Mutating an antibody Fv against an excisionase

The target was an excisionase from Pseudomonadota, possibly one domain of it: MSTGTAPKTYRWVKLSKHCEETGDTPDAVHARRRKRVWTDGVQCRLGPDGNLYINPEEYNTWVESQPQQLHAHAA

The starting binder was an antibody Fv: VH: QVQLVQSGAEVKKPGASVKVSCKASGYTFTDYNIEWVRQAPRQGLEWMGEIYDPEGNSRLNQKFKDRVTMTRDTSTSTVYMELSSLRSEDTAVYYCARLGFYNSLDYWGQGTLVTVSS VL: DIVMTQTPLSLSVTPGQPASISCRSSQSLQVSPYVNLLYWYLHKPGQPPQLLIYEVSNRYSGVPDRFSGSGSGTDFTLKISRVEAEDVGVYYCMQNAQLPLTFGGGTKVEIK

Predicted starting complex, target first:
């Protein structure tokens, strides 16, 4: 089931592309950051260009998590 | 340019309350949390809490939970921290700071000295 | 709460000499394979704290390259390769891996 046997190259996609592909919204993403449901560097990261980037794998992991475990799962 | 401008120094008696304001400018106010940090004389920096929600929700350091209230006014881009039941050990400089890029406190207000004396 | 322990408590440094400040956390600050939420601030007299280093080793805008950070997990170091007069102040490490945000006790750097 697990595919995490080797170090992953982190892939980051711009927030706009993430929203286009998934139906997420910028407001929802920012709300999760403010509420600390997401942590910068895990599900999202601000790039040097000032754009917010999303890690699709961490997004999917978060979508699949249980509500009571959202704050207990760190890598 | 991002700026945080705080209200002026306060002198209070024990048992009173103080309300410190922090007016933000130069960014989309509701996109970032505002943190409150204080420093008592000859002491380190101590986090008091944050206001994180457009609706005004906050998370507070358990140490201050019963005595601190944090509020915001989005129409004026201003956050407030109110500390009640003041004691002499609450004498400190109180800072607001933005939780910004890379989870850092990247912009700080100039600080507000609150002196509690009998 | 994550306890942040800084050493030394103070340094008296001859101008132009190096300085090294240690910060140890009671729990890992690593939140992903490449990200540790550890920060360094400088608090100069009469000014608010200013961000020097974010995420262990990244210099904030305008910070001279004589400042460098390193470490991971629970052990972190700030180095100043050549201390200048304007570097006087109290240095703090901070973690934002979990609430409450916690700071080290500070390291006072002064010129001898």
């Amino acid at each position: 089931m697990s595919t995490g046997t080797a170090p992953k190259t982190y892939r980051w996609v711009k927030l706009s592309k993430h929203c286009e592909e998934t139906g997420d919204t910028p407001d929802a993403v920012h709300a999760r950051r403010r509420k600390r449901v997401w942590t910068d560097g895990v599900q999202c990261r601000l790039g040097p260009d000032g754009n917010l980037y999303i890690n699709p794998e961490e997004y999917n992991t978060w979508v699949e998590s249980q509500p009571q475990q959202l704050h207990a799962h760190a890598a | 340019q991002v700026q945080l401008v705080q209200s002026g120094a306060e002198v209070k008696k024990p048992g009173a309350s103080v309300k410190v304001s922090c007016k933000a400018s130069g960014y989309t106010f509701t996109d970032y949390n505002i943190e409150w940090v204080r420093q008592a004389p000859r002491q380190g920096l101590e986090w008091m809490g944050e206001i994180y929600d457009p609706e005004g929700n906050s998370r507070l350091n358990q140490k201050f939970k019963d005595r601190v209230t944090m509020t915001r006014d989005t129409s004026t881009s201003t956050v407030y921290m109110e500390l009640s039941s003041l004691r002499s050990e609450d004498t400190a400089v109180y800072y607001c700071a933005r939780l910004g890029f890379y989870n850092s406190l990247d912009y700080w207000g100039q600080g507000t000295l609150v002196t509690v004396s009998s | 709460d994550i306890v942040m322990t800084q050493t030394p408590l103070s340094l008296s440094v001859t101008p132009g000499q190096p300085a090294s400040i240690s910060c140890r956390s009671s729990q890992s600050l690593q939140v992903s394979p490449y990200v540790n939420l550890l920060y360094w601030y400088l608090h100069k007299p009469g000014q608010p704290p200013q961000l020097l280093i974010y995420e262990v080793s990244n210099r904030y805008s305008g910070v001279p390259d004589r400042f460098s950070g390193s470490g991971s997990g629970t052990d972190f170091t700030l180095k100043i390769s050549r201390v200048e007069a304007e570097d006087v102040g109290v240095y703090y490490c901070m973690q934002n891996a979990q609430l409450p945000l916690t700071f080290g006790g500070g390291t006072k750097v002064e010129i001898k």

Binder residues are labelled HC (heavy chain) or LC (light chain), and unlabelled residues belong to the target. Numbering is sequential along each chain. All structures and binding effects were computed rather than measured, and could be mistaken.

The site ran from a basic helix (H30, R33, R34, K35) through a loop (R36, T39, D40, G41, V42) to strand residues R45, L46, G47 and L52. In the starting design, CDR-H1 and CDR-H2 faced the end of the helix and R36, CDR-H3 reached D40 and L46, and CDR-L1 lay along the loop.

Variant 1. The mutations were HC D53G, LC Y34L and LC V35N. The aspartate had grazed R34, the tyrosine had rested against Y10, and the valine against G41. Predicted binding worsened sharply, and the starting design was kept. The complex could not be modelled with confidence, so there were no contacts to explain the loss.

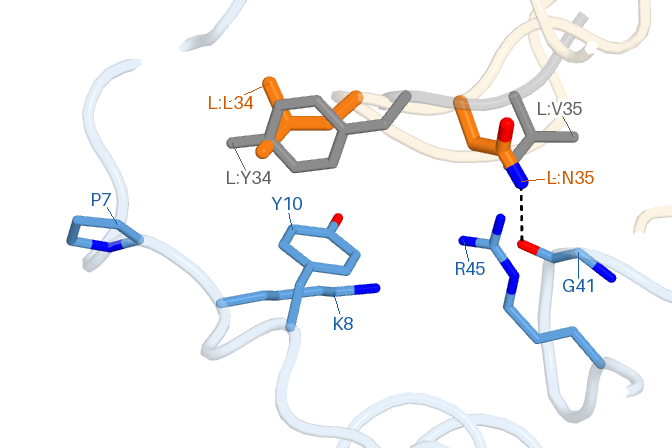
LC V35N and LC Y34L, with old side chains in gray, new ones in orange, and target residues including Y10, G41 and R45 in blue. Here and below, any dashes link polar atoms that lie close in one sampled model; the text follows the consensus of the predictions, so the two can differ.

Variant 2. HC N103D was paired with LC L37K. The asparagine had lain against D40 and hydrogen-bonded to its backbone, while the leucine had only brushed T39 and D40. The complex was predicted to form far more readily, and this became the best design so far. LC K37 made a salt bridge with D40 and a hydrogen bond to its backbone, despite the positive R45 nearby. HC D103 hardly met D40, and HC Y102 gained a hydrogen bond to the G47 backbone. Giving D40 a charged partner probably helped, although neither mutation was tested alone.

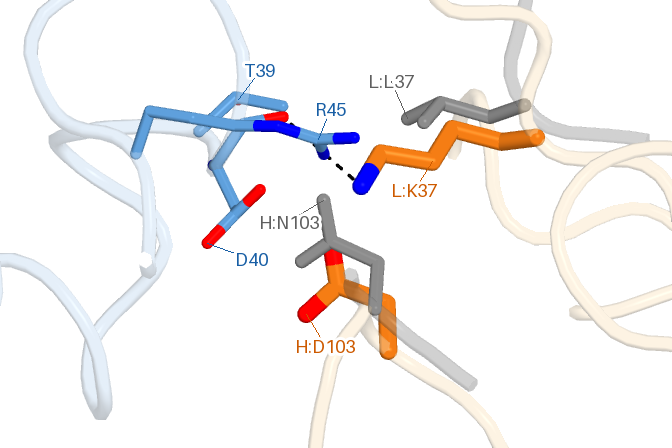
LC L37K and HC N103D with target T39, D40 and R45.

Variant 3. HC D31Y, HC R59Q and LC K37H replaced an aspartate at the edge of R34, an arginine that lay against K35 and bonded to its backbone, and the lysine paired with D40. Computed binding strength was far lower than for the best design so far. LC H37 kept the backbone hydrogen bond but not the salt bridge, as expected of a mostly neutral side chain. HC Y31 reached H30, but HC Q59 let go of K35, and HC Y102 of L46 and G47. These losses together probably outweighed the new packing.

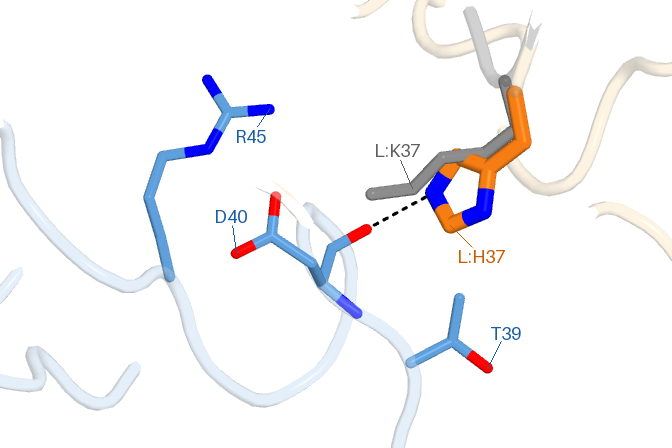
LC K37H with target T39, D40 and R45.

Variant 4. HC T30Q and HC D103H changed residues in marginal contact with R34 and D40, respectively. In simulations, the variant was predicted to bind much less favorably than the best design so far. HC Q30 remained marginal, whereas HC H103 pressed against T39 and D40. HC Y102 lost its packing on L46 and its bond to G47, and LC V31 left T39, suggesting that the larger ring disturbed its neighbors.

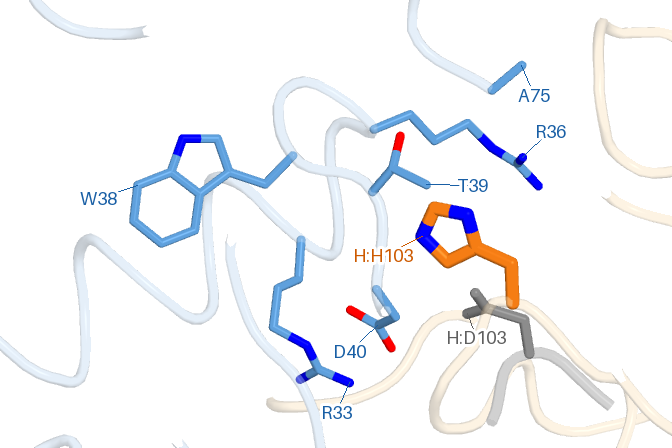
HC D103H with target residues including R36, W38, T39 and D40.

Variant 5. HC P54E was combined with HC G100A and HC S104I. The proline had rested on R34, and the other two residues had no lasting target contact. Predicted binding improved, making this the best design so far, with the mutations of variant 2 still in place. HC E54 formed a salt bridge with R34, a plausible gain beside a basic helix. HC A100 and HC I104 stayed clear of the target but may have adjusted CDR-H3, since HC F101 now reached R33 and HC Y102 made a backbone hydrogen bond to D40 while losing its bond to G47. The contributions could not be separated.

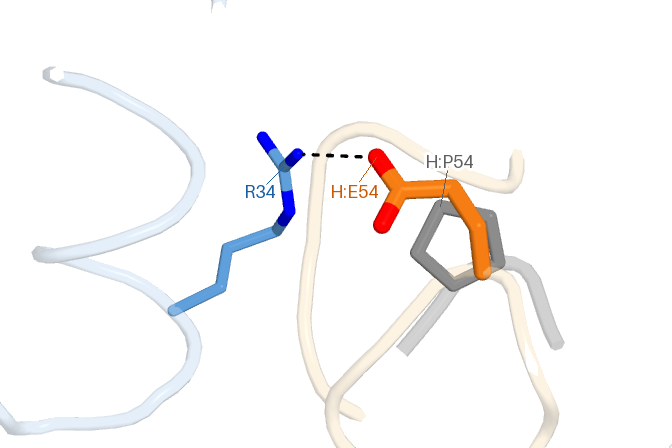
HC P54E with target R34.

Variant 6. The mutations were HC N33D, HC E50P and HC D53Q. The asparagine had hydrogen-bonded to the R34 backbone, the glutamate had formed a salt bridge with R36, and the aspartate had leaned on K35. The modelled complex formed far less readily. HC D33 and HC E55 gained salt bridges with R34, but the backbone bond disappeared, and neither HC P50 nor HC Q53 held the target. Extra charge at R34 apparently could not repay these losses, and proline may also have distorted the binder's backbone.

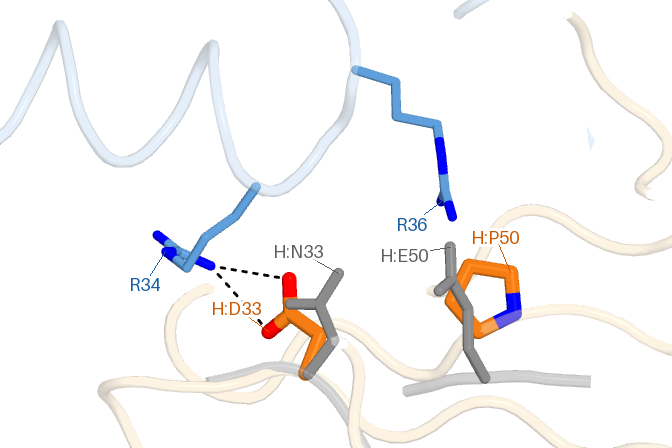
HC N33D and HC E50P with target R34 and R36.

Variant 7. HC D53A and LC L101T replaced the aspartate against K35 and a leucine that skimmed R36. Predicted binding strength was lower than for the best design so far. Neither new residue kept a target contact, and HC R59 no longer packed against K35, although HC E55 gained a salt bridge there. Looser packing around K35 was one possible cause.

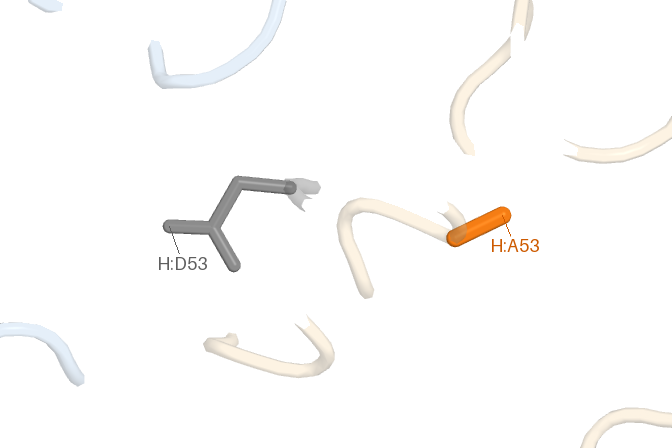
HC D53A, with the old binder laid onto the new pose and no target residue close enough to draw.

Variant 8. HC R59G came with LC L99K. The arginine had lain across K35 and R36 and bonded to the K35 backbone, and the leucine had touched R36. The variant was predicted to bind less favorably than the best design so far. LC K99 still packed against R36, but HC G59 made no stable contact. The arginine's packing and hydrogen bond were probably worth more than any repulsion it felt from R36.

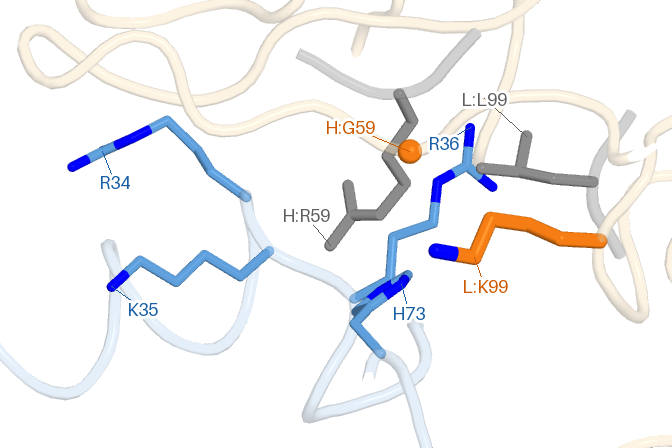
HC R59G and LC L99K with target residues including R34, K35 and R36.

Variant 9. HC D103P, LC V35I and LC L101F altered an aspartate near the like charge of D40, a valine that grazed D40, G41 and R45, and a leucine at the fringe of R36. Computed binding worsened greatly. LC I35 packed against G41 and R45, and LC F101 against R36, but HC P103 made no lasting contact and CDR-H2 lost packing on R34, K35 and R36. Proline may have reshaped CDR-H3, or phenylalanine may have crowded R36.

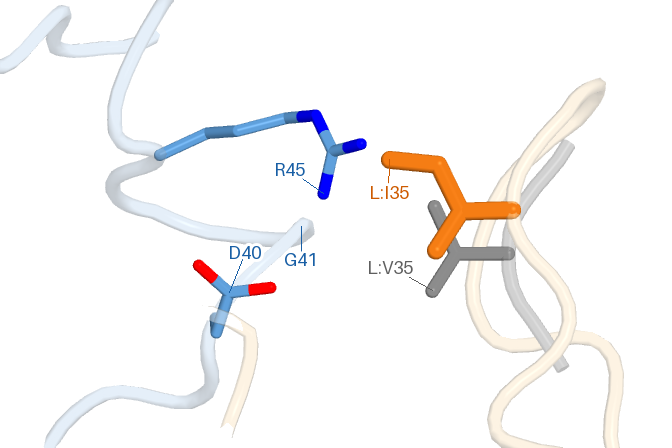
LC V35I with target D40, G41 and R45.

Variant 10. HC L99R was paired with HC F101W. The leucine had brushed R36, and the phenylalanine had sat against R33 and L46. The complex was predicted to form less readily. HC W101 extended its reach to H30 and L52, and HC R99 bonded to the R34 backbone. However, the arginine brought positive charge close to R33 and R36, and that repulsion may have outweighed the added contacts.

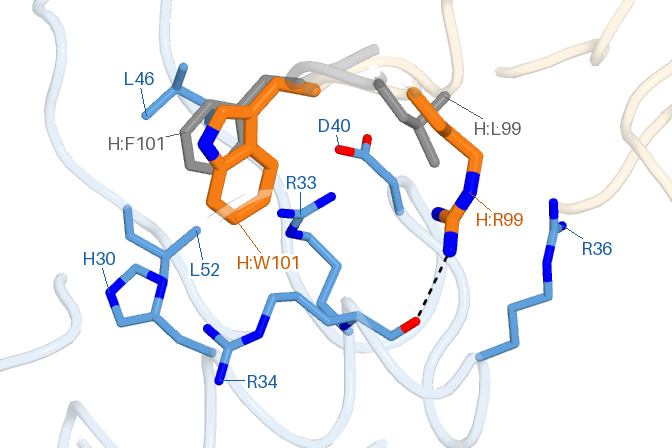
HC F101W and HC L99R with target residues including H30, R33, R36, L46 and L52.

Variant 11. HC E54D shortened the acid paired with R34, and LC V35I enlarged the valine bordering D40, G41 and R45. Modelled binding strength seemed about level with the best design so far, which remained variant 5. HC D54 preserved the salt bridge, and LC I35 again packed against G41 and R45. Either acid apparently served, and isoleucine now seemed an unlikely sole cause of the loss in variant 9.

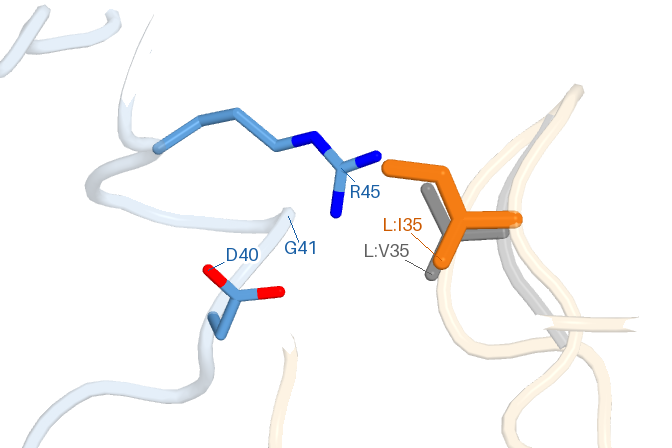
LC V35I beside target D40, G41 and R45.

Variant 12. The mutations were HC Y32H, LC E55Y and LC N96Q. The tyrosine had skimmed R34, the glutamate had paired with R45 while lying near the negative D40, and the asparagine had hydrogen-bonded to R36. In simulations, the variant was predicted to bind about as favorably as the best design so far, and it was not adopted. HC H32 and LC Q96 behaved like their predecessors. LC Y55 lay against D40 and bonded to its backbone, which may have compensated for the lost salt bridge.

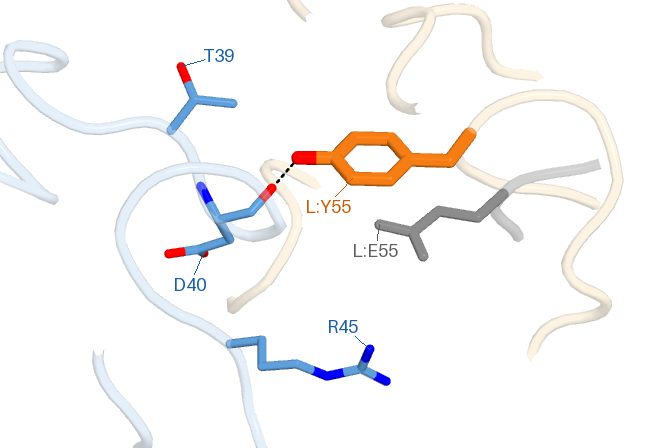
LC E55Y with target T39, D40 and R45.

Variant 13. HC Y32W and HC Y102L replaced two tyrosines. The first had grazed R34, while the second had covered R45 and L46 and made backbone hydrogen bonds with D40 and L46. Predicted binding held roughly steady, and variant 5 was retained. HC W32 stayed peripheral, and HC L102 kept only the packing on L46. That hydrophobic contact may have sufficed, helped by HC F101 reaching L52 and LC V35 reaching R45.

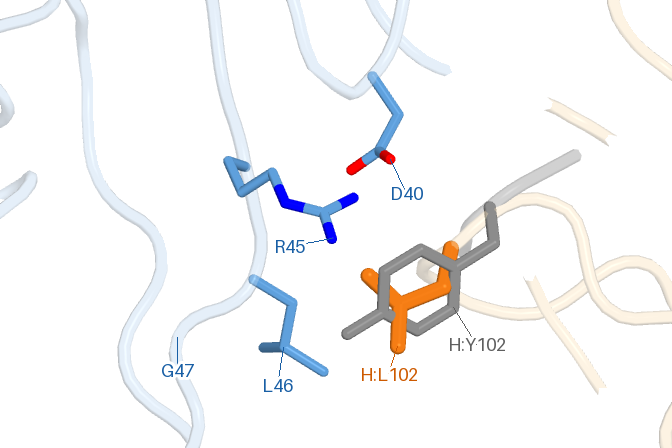
HC Y102L with target D40, R45, L46 and G47.

Variant 14. HC E50W and HC D103R replaced two acids, one paired with R36 and the other close to D40. The complex was expected to form far less readily. HC W50 lay against K35 and R36, and HC R103 touched R36 and T39 and bonded to the W38 backbone. R36 had thus lost a negative partner and acquired a positive neighbor, the likeliest explanation.

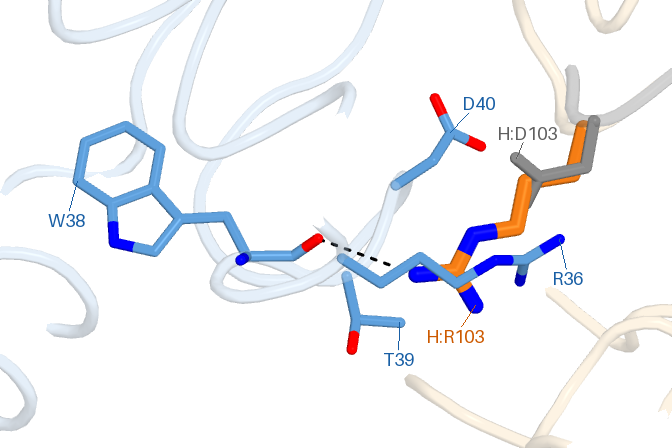
HC D103R with target R36, W38, T39 and D40.

Variant 15. HC Y52D, HC Y102T and LC L99F changed a tyrosine against R34 and K35, the tyrosine spanning D40, R45 and L46, and a leucine against R36. Computed binding strength was far lower than for the best design so far. HC D52 formed a salt bridge with R34, and LC F99 stayed on R36. HC T102 kept only the backbone bond to D40, and HC E35 lost its salt bridge with R36. Reduced packing on K35 and L46 probably contributed, since threonine gave up the contact that leucine had preserved.

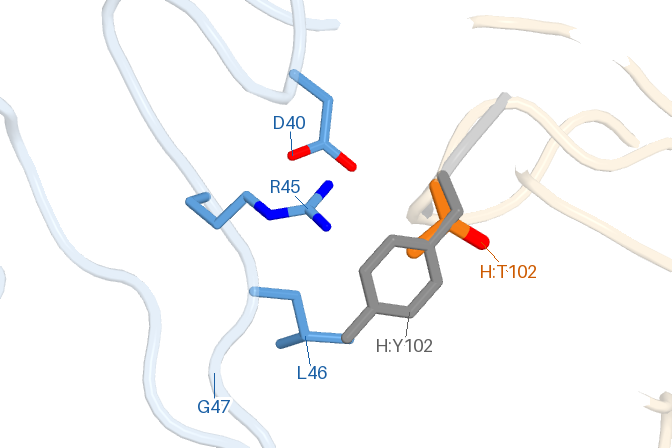
HC Y102T with target D40, R45, L46 and G47.

Variant 16. HC E35W and HC L99W replaced a glutamate paired with R36 and a leucine that just reached it. Modelled binding was less favorable than for the best design so far. HC W99 packed against R34 and R36, but HC W35 scarcely met R36, and HC E50 lost its salt bridge too. Aromatic bulk seemed a poor substitute for acids around this arginine.

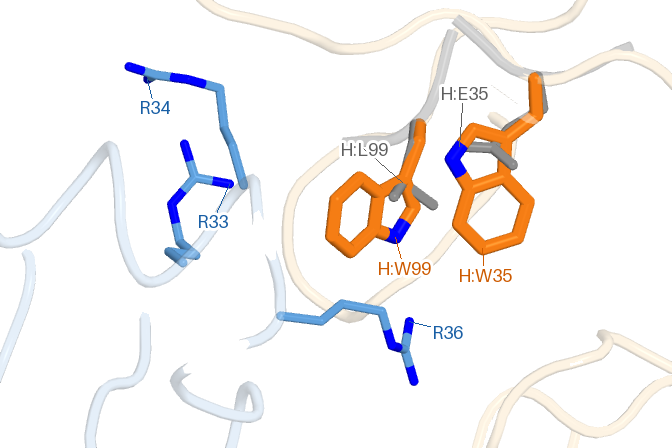
HC L99W and HC E35W with target R33, R34 and R36.

Variant 17. The mutations were HC D31G, LC S32R and LC L99R. The aspartate had brushed R34, the serine had bonded to the G41 backbone, and the leucine had rested on R36. Predicted binding held about level, and the mutations were not kept. HC G31 remained marginal, LC R32 touched V42 and formed a salt bridge with E58, and LC R99 lay against R36 despite their like charges. R36 lost its salt bridges to HC E35 and HC E50 but gained one to HC D103, so the new charge pairs may have balanced the lost ones.

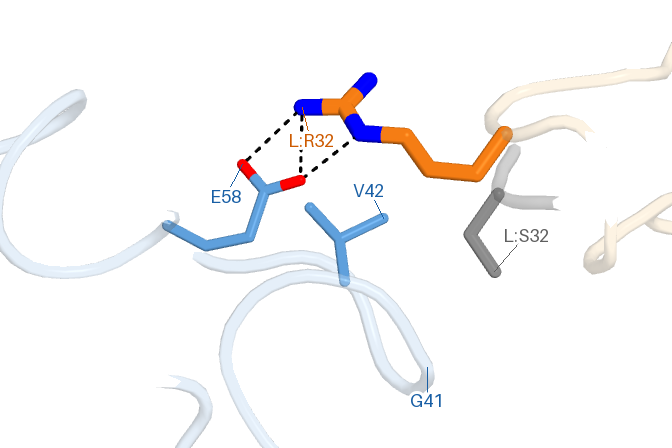
LC S32R with target G41, V42 and E58.

The best design overall was variant 5, which carried HC P54E, HC G100A, HC N103D, HC S104I and LC L37K. It was predicted to bind far better than the starting design, and its interface was modelled with confidence.

Its sequence was: VH: QVQLVQSGAEVKKPGASVKVSCKASGYTFTDYNIEWVRQAPRQGLEWMGEIYDEEGNSRLNQKFKDRVTMTRDTSTSTVYMELSSLRSEDTAVYYCARLAFYDILDYWGQGTLVTVSS VL: DIVMTQTPLSLSVTPGQPASISCRSSQSLQVSPYVNKLYWYLHKPGQPPQLLIYEVSNRYSGVPDRFSGSGSGTDFTLKISRVEAEDVGVYYCMQNAQLPLTFGGGTKVEIK

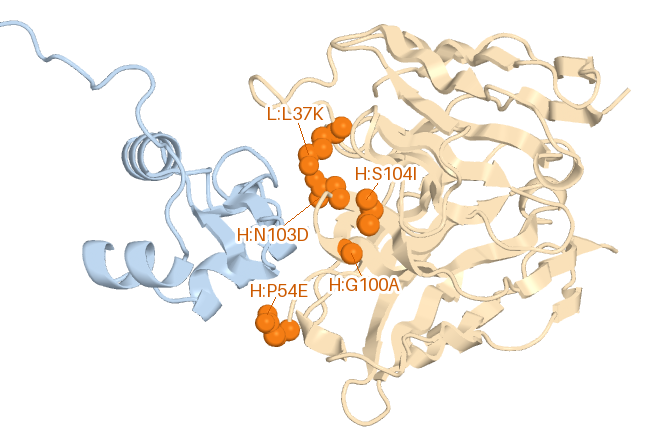
The final complex, with the target in pale blue, the binder in pale orange, and side chains that differ from the start as orange spheres.

The predictions favored a binder that matched the target's charges at particular places: lysine at LC 37 for D40, either acid at HC 54 for R34, and glutamates at HC 35 and HC 50 for R36. Around these, HC N33, HC Y52, HC D53 and HC R59 held the end of the helix through packing and hydrogen bonds to its backbone. HC F101 and a sizeable hydrophobic residue at HC 102, tyrosine or leucine, covered L46. Aspartate was favored at HC 103, while HC 32 and LC 55 tolerated the changes tried.

The predictions disfavored variants that traded the acids around R36 for tryptophan or proline, put arginine or tryptophan at HC 99, placed histidine, proline or arginine at HC 103, or removed the side chains packing on K35. Added contacts often failed to make up for such changes. Because every variant carried several mutations, each of these preferences remained an inference from combinations.